The binder covered a patch of short strands and loops in the later repeats of a leucine-rich repeat protein from Tenacibaculum maritimum. This surface mixed hydrophobic side chains with polar groups and accessible backbone. All structures and binding outcomes described here were computed, not measured.

Target sequence: MKISKGILLSIDSTDIKKGVLKLPETVKQICDKVIECNDDLVKVIAPSLTQIGNDNFYVCNALTTFDAPVLTQIGNYNFHECNALTTFDAPVLTQIGNYNFRVCNA

Starting design, a 94-residue minibinder: GRLREYEEIVKGFTPDQFMSFTMMQILGGNGDLMVRLLRVQVEQNPENAEELKEEADFYREQVENSGMKNAASILKYIAQMDEILEEELERQRQ

Folding the sequences together gives this model.
Amino acid sequence: MKISKGILLSIDSTDIKKGVLKLPETVKQICDKVIECNDDLVKVIAPSLTQIGNDNFYVCNALTTFDAPVLTQIGNYNFHECNALTTFDAPVLTQIGNYNFRVCNA
Amino acid sequence: GRLREYEEIVKGFTPDQFMSFTMMQILGGNGDLMVRLLRVQVEQNPENAEELKEEADFYREQVENSGMKNAASILKYIAQMDEILEEELERQRQ
């Protein structure tokens, strides 16, 4: 994965181990369009993540679990078409943009 | 308590933002809290009831058509929210 100044810029297939993406504690933010259309991702563990940009987790068909205990802000169009999602743990989320968690029959 | 804390968090949310937040909270196990919070929001901002109803209808249709494994749980909470919104909209018609 590529990280600059605490911002996740990209991931690759080696970052997902048995369906689990565990973000390093140095990752504070996810940039726009970093994680999208991923059929292998089942669970995200993001212990220090405070912000997600736009258009992340778009069409992650296998994603069931998202755990981000310090996430306070997400932008627009995140978790779009994540139809397997059953557990979303972000207990301190206070700022949310538009069109998140949209579900569709595609 | 948590209800008062959430009232401050959602202060200023548009109906779209409120319903997106609601979906996240249902998936986090807070569906009952969000139904209670919706009643407070409708009481304080009755002018938003129609748009909140439109958003609730949108999510209900999407969840019904989605094949989501936990759709029944989500639809249970949306149905409770729908009752609250219809009560307010009926009151406004009288």

The binder's second helix lay across the target from L85 to R102, with its first and fourth helices and nearby loops on either side. Each variant changed the binder's parent sequence, meaning the best design up to that point.

## Variant 1: positions 68 and 70

The changes were M to R at position 68 and N to H at position 70, both in a loop. Binder M68 had rested against target N83 and V103, while N70 grazed target T86. Checked in silico, the pair looked like a wash, and the parent sequence stayed. R68 hydrogen-bonded to the backbone of target C82, N83 and L85, and H70 settled against T86. Those bonds may only have repaid the cost of displacing water and losing the V103 contact.

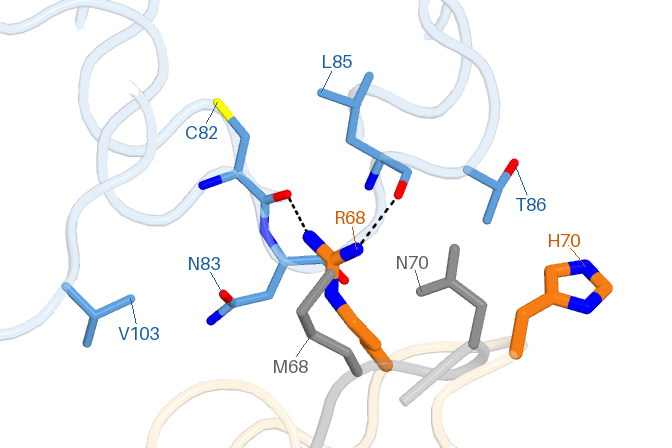
M to R at position 68 and N to H at position 70 near target N83, L85 and T86, with old side chains gray, new ones orange and target residues blue. The close-ups each come from a single predicted structure, whose polar contacts are dashed; a bond that most other predictions lack is treated as absent in the text.

## Variant 2: positions 30 and 62

This variant combined N to K at position 30, in helix 3, with Q to K at position 62, in helix 4. Binder N30 had no lasting contact, and Q62 lay against target V103. The short version was better predicted binding, and both changes were carried forward. K30 brushed target P91, and K62 hydrogen-bonded to target N83. Binder M24 also moved from target L93 to I74 and I96, while binder F21 took up L93. The new bond or this repacking could have helped, but neither lysine was tested alone.

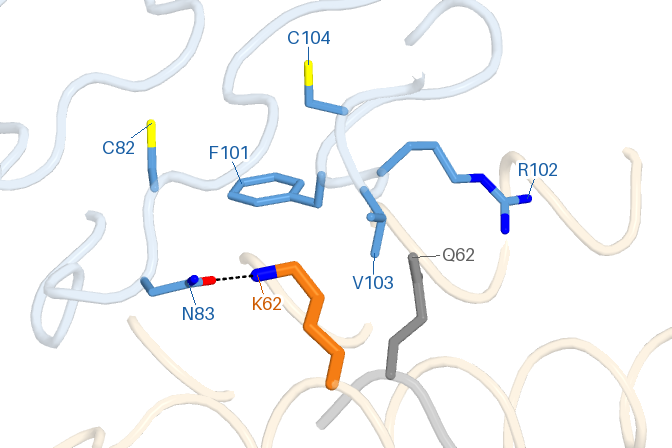
Q to K at position 62, near target N83, R102 and V103.

## Variant 3: positions 21 and 59

Next came F to D at position 21 and Y to E at position 59. Binder F21, in helix 2, had covered target L93. Y59, in helix 4, touched target F101 and hydrogen-bonded to the N100 backbone. Set against the parent sequence, the variant was a far weaker predicted binder and was dropped. It had no reliable placement, plausibly because acids were costly to bury against hydrophobic side chains.

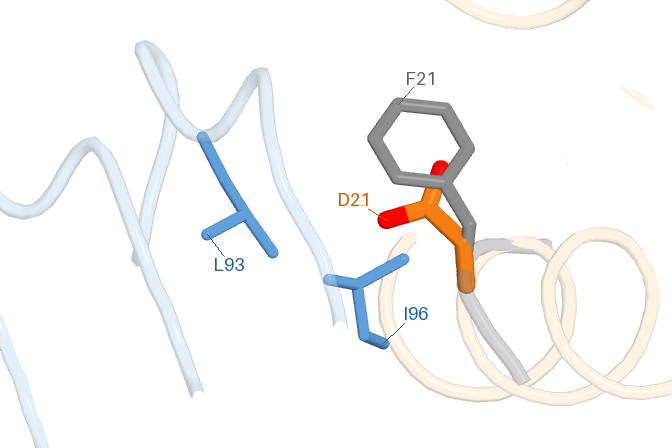
F to D at position 21, laid onto the earlier design's pose near target L93 and I96.

## Variant 4: positions 27 and 58

The changes were L to E at position 27 and F to W at position 58. Binder L27, in helix 2, had nestled against target L85, T86 and F88, and F58, in helix 4, against target R102 and V103. Together they gave a much poorer predicted binder, which was not kept. Its position on the target was uncertain. A charge in leucine's largely nonpolar site seemed the likelier cause, though the bulkier tryptophan could have contributed.

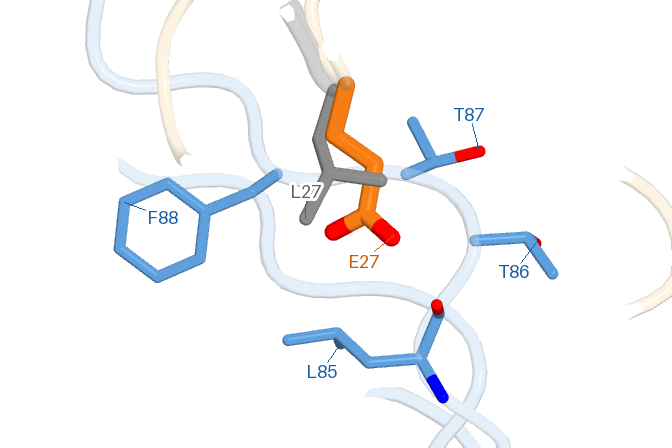
L to E at position 27, laid onto the earlier design's pose near target L85, T86 and F88.

## Variant 5: positions 27 and 28

Here L to G at position 27 came with G to Q at position 28. Binder L27 had filled the site beside target L85, T86 and F88, and G28 just reached F88. Computed binding showed a large downgrade, so the parent sequence remained. No dependable complex emerged. Glycine probably left the leucine site empty, and glutamine may have crowded the helix's close approach to the target strand.

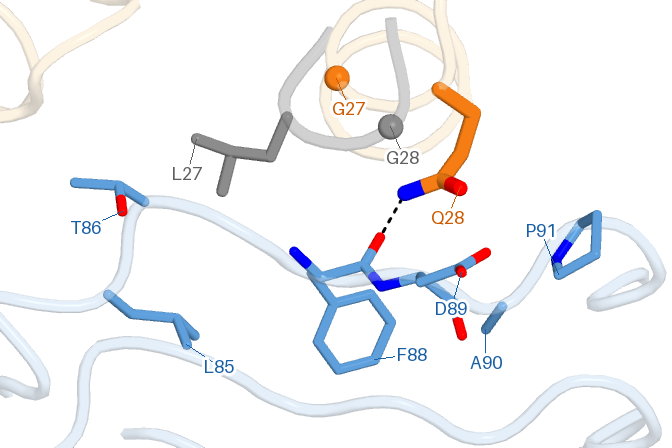
L to G at position 27 and G to Q at position 28, near target L85, F88 and A90.

## Variant 6: positions 24 and 28

Helix 2 received M to I at position 24 and G to A at position 28. Binder M24 had touched target I74, F88, I96 and F101, with G28 skimming F88. The prediction came to essentially no change, and neither was kept. I24 met target F88, L93 and F101, A28 still skimmed F88, and binder Q17 lost its hydrogen bond to target N98. The hydrophobic patch apparently accepted a branched side chain as well as a flexible one.

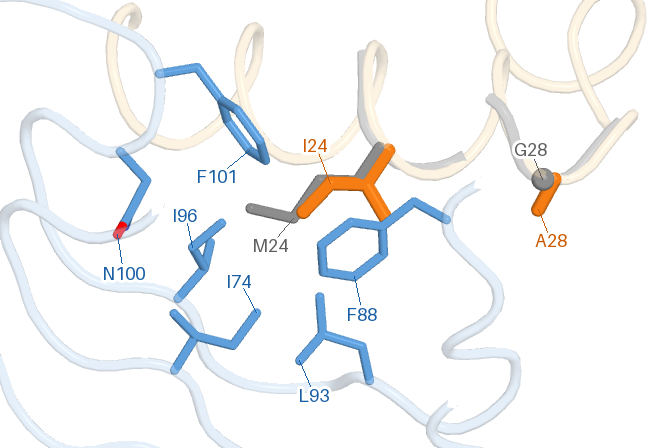
M to I at position 24 and G to A at position 28, near target F88, L93 and F101.

## Variant 7: positions 9 and 69

The changes were I to L at position 9, in helix 1, and K to V at position 69, in a loop. Binder I9 had leaned on target T94, and K69 only grazed target T86. Against the parent sequence, this was a much weaker binder in the model and was discarded. It could not be placed with confidence, and the modest original contacts did not explain so large a loss.

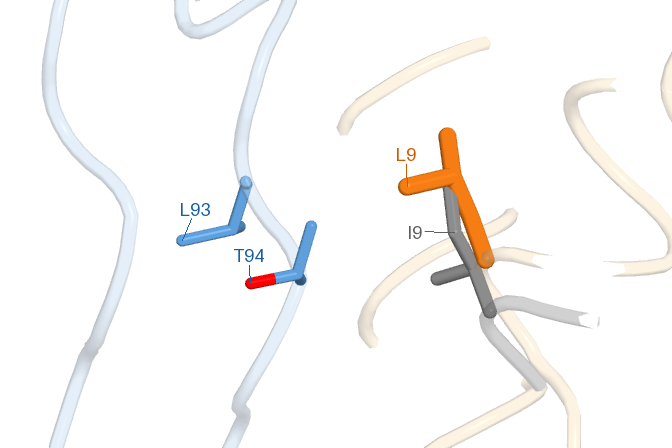
I to L at position 9, near target L93 and T94.

## Variant 8: positions 13 and 17

This variant paired F to L at position 13, in a loop, with Q to N at position 17, in helix 2. Both binder residues had touched target I96, and Q17 hydrogen-bonded to its backbone and to target N98. The result was expected to bind far more poorly, and the parent sequence stood. The binding arrangement was unresolved. Both replacements kept the general chemistry but were shorter, suggesting that reach mattered for at least one.

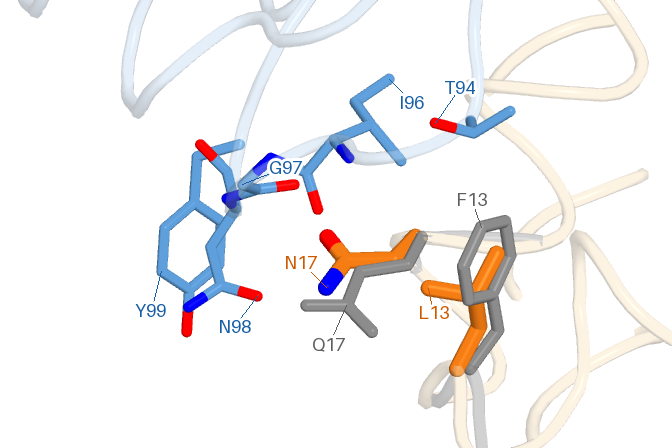
F to L at position 13 and Q to N at position 17, laid onto the earlier design's pose near target I96 and N98.

## Variant 9: positions 20 and 62

The changes were S to L at position 20, in helix 2, and K to E at position 62. Binder S20 had sat lightly against target I96, N100 and F101, while K62 hydrogen-bonded to target N83. In silico, this looked like a severe downgrade and was rejected. No trustworthy pose remained. Leucine may have been too large for the gap, or glutamate may have been repelled by target E81.

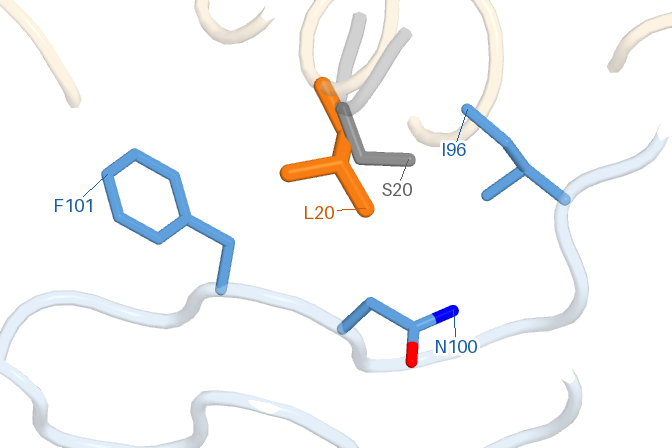
S to L at position 20, near target I96, N100 and F101.

## Variant 10: positions 16 and 58

Next were D to N at position 16, in helix 2, and F to E at position 58. Binder D16 had touched target Y99, hydrogen-bonded to its backbone and formed a salt bridge with target R102. F58 lay against R102 and V103. In short, predicted binding was worse, and the variant was dropped. N16 kept the Y99 contacts, while E58 took over the salt bridge but lost V103. Binder K62 came close to the like-charged R102, and binder M24 left target I74 and I96. The relocated charge pair apparently did not offset these disturbances.

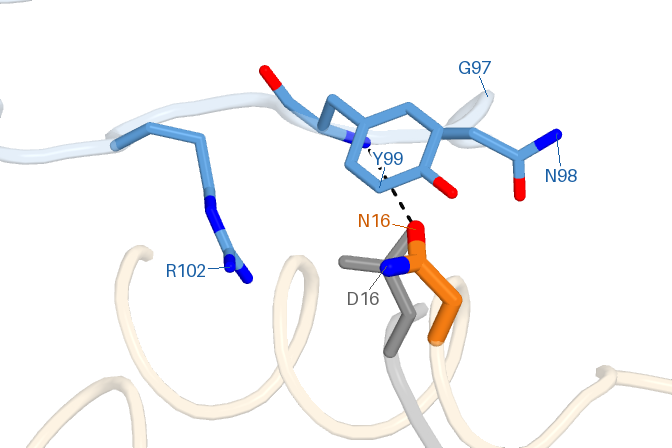
D to N at position 16, near target Y99 and R102.

## Variant 11: positions 16 and 66

Here D to V at position 16 accompanied S to Q at position 66, in helix 4. Binder D16 had engaged target Y99 and R102, and S66 brushed target N83. Compared with the parent sequence, the variant was a weaker predicted binder and was set aside. Q66 hydrogen-bonded to N83, but V16 made only glancing contact with target N98 and Y99. Losing aspartate's polar interactions probably outweighed the new bond.

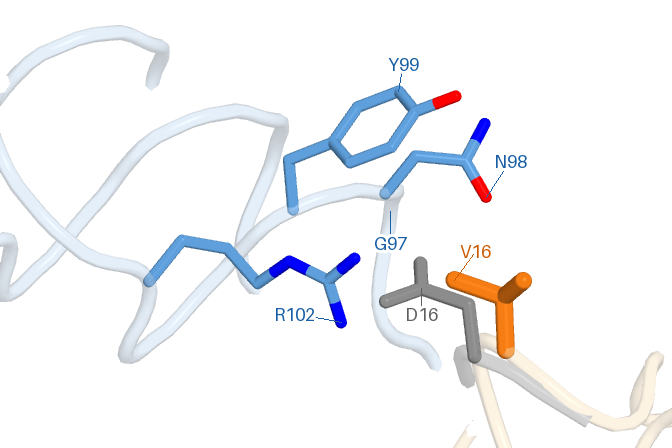
D to V at position 16, near target N98, Y99 and R102.

## Variant 12: positions 21 and 68

The changes were F to M at position 21 and M to K at position 68. Binder F21 had covered target L93, while M68 now only grazed target N83 and L85. The pair made a better predicted binder and became the parent sequence. M21 spread across target L93, T94 and I96, and K68 hydrogen-bonded to the target L85 backbone and lay against T86. Binder Y6 and Q25 gained bonds to the backbone of target P91 and A90, respectively. Either broader packing or a better anchored loop could have accounted for the gain.

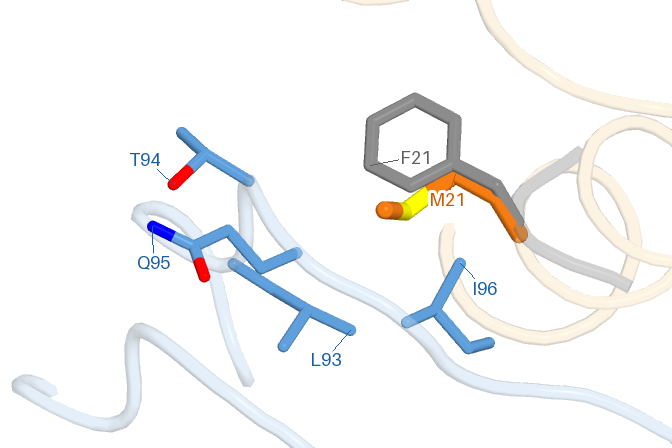
F to M at position 21, near target L93, T94 and I96.

## Variant 13: positions 6 and 27

This variant combined Y to F at position 6, in helix 1, with L to Q at position 27. Binder Y6 had hydrogen-bonded to the target P91 backbone. L27 lay along target L85 through F88 and made a backbone-to-backbone bond with F88. Modelling indicated a large downgrade, so neither was retained. The binder had no convincing placement. Phenylalanine lacked the bonding hydroxyl, but the leucine was the stronger suspect, since every variant replacing it had fared as badly.

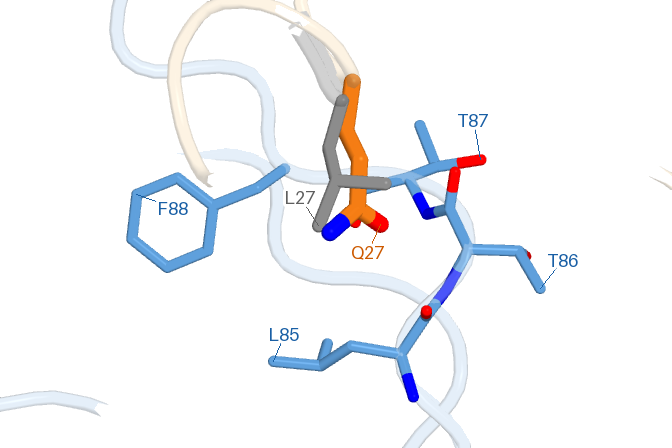
L to Q at position 27, laid onto the earlier design's pose near target L85 through F88.

## Variant 14: position 21

The sole change was M to F at position 21, where methionine had touched target L93, T94 and I96. The short answer was better predicted binding, and phenylalanine was carried forward. F21 touched just L93, and binder K68 added contact with target L85, while binder Y6 lost its bond and D16 its salt bridge. The contacts did not explain the gain, though a rigid ring may have fitted better. Because this sequence differed from variant 2 only by K68, it also showed that the lysine was beneficial in the model.

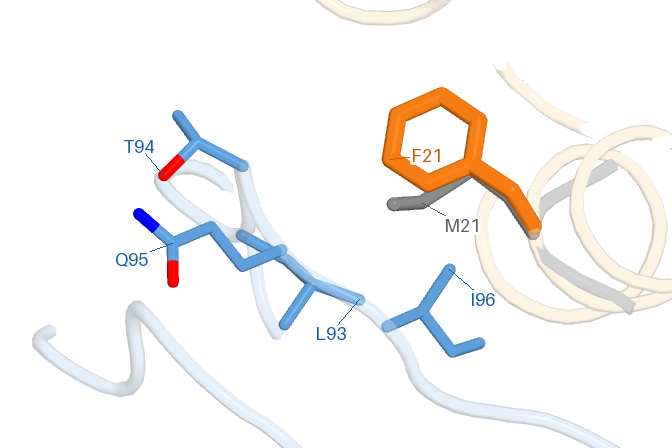
M to F at position 21, near target L93, T94 and I96.

## Variant 15: positions 9 and 68

The changes were I to T at position 9 and K to M at position 68. Binder I9 had leaned on target T94, and K68 touched target L85 and T86 while bonding to the L85 backbone. Set against the parent sequence, this was a far weaker predicted binder and was dropped. T9 still met T94 and M68 met T86, but the L85 bond vanished, as did binder K62's bond to the target F101 backbone. Binder D16 regained its salt bridge. Removing the lysine probably hurt, and the smaller, more polar threonine may have added to the loss.

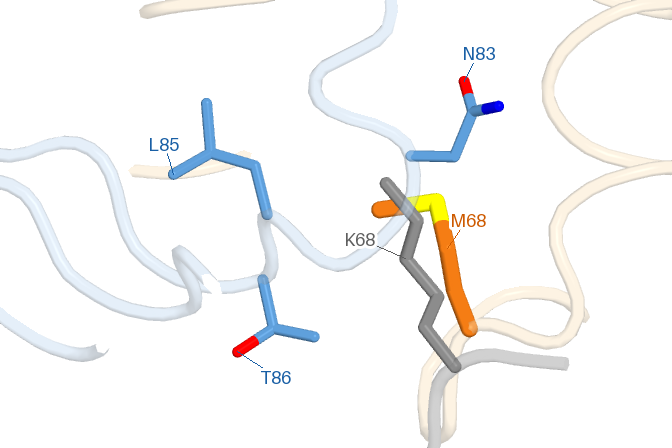
K to M at position 68, near target N83, L85 and T86.

## Variant 16: positions 24 and 69

Here M to I at position 24 came with K to P at position 69. Binder M24 had touched target I74, F88, I96 and F101, and K69 skimmed target T86. This was expected to bind better than the parent sequence, and both changes were kept. I24 met target F88, L93 and F101, P69 pressed against T86, and binder Q17 lost some contact with target I96 and N98. Proline may have stiffened the loop usefully. Isoleucine had brought no net gain in variant 6, but neither change was isolated.

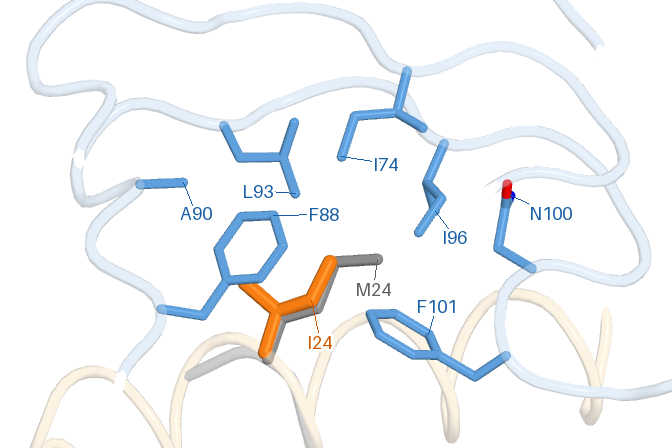
M to I at position 24, near target F88, L93 and F101.

## Variant 17: positions 58 and 59

Helix 4 received F to Y at position 58 and Y to V at position 59. Binder F58 had rested on target R102, and Y59 on target F101. Checked computationally, the pair looked like a downgrade and was not kept. Y58 held R102 and added a hydrogen bond to the target V103 backbone, but V59 had no stable contact. Valine was probably too short to replace the aromatic packing.

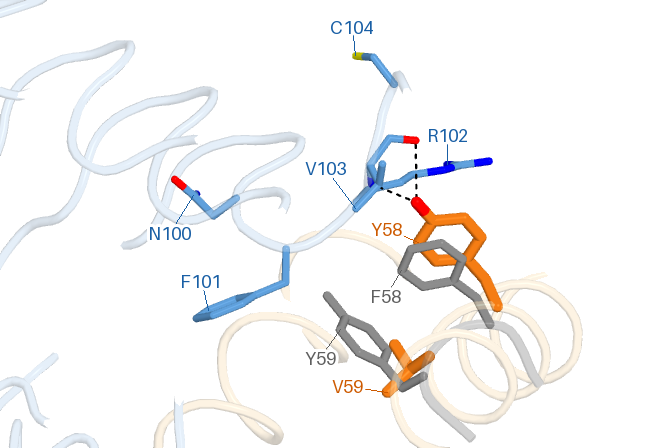
F to Y at position 58 and Y to V at position 59, near target F101, R102 and V103.

## The resulting design

Variant 16 was the best overall, with a confidently modelled interface and far better predicted binding than the start. It carried I24, K30, K62, K68 and P69 as its changes.

Final sequence: GRLREYEEIVKGFTPDQFMSFTMIQILGGKGDLMVRLLRVQVEQNPENAEELKEEADFYREKVENSGKPNAASILKYIAQMDEILEEELERQRQ

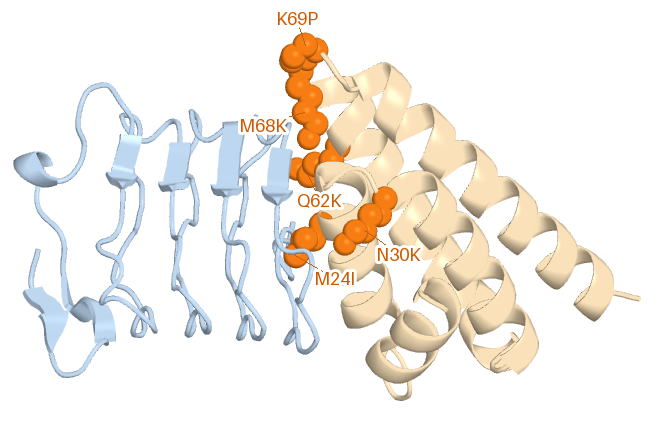
The whole final complex, with the target pale blue, the binder pale orange and side chains that differ from the start as orange spheres.

## What the predictions favored

The predictions favored a hydrophobic face on binder helix 2, with phenylalanine at position 21, isoleucine or methionine at 24 and leucine at 27, covering target L85, F88, L93 and F101. Small residues at binder positions 20 and 28 appeared to allow a close approach, including backbone bonds from L27 and G28 to target F88.

Around that center, the favored binder kept I9 on target T94, F13 and Q17 at target I96, and D16 bonded to the target Y99 backbone. Binder E55 and F58 met target R102, and Y59 covered target F101. Lysine suited binder position 62, where it ended in a salt bridge with target E81, and position 68, where it bonded to the target L85 backbone beside P69's contact with T86.

The predictions argued against acids at binder positions 21, 27 and 59, removing L27, bulky residues at 20 or 28, and shorter ones at 13, 17 or 59. Most of these warnings came from paired changes, so individual blame remained uncertain. Added hydrogen bonds did not reliably improve predicted binding when established contacts were lost with them.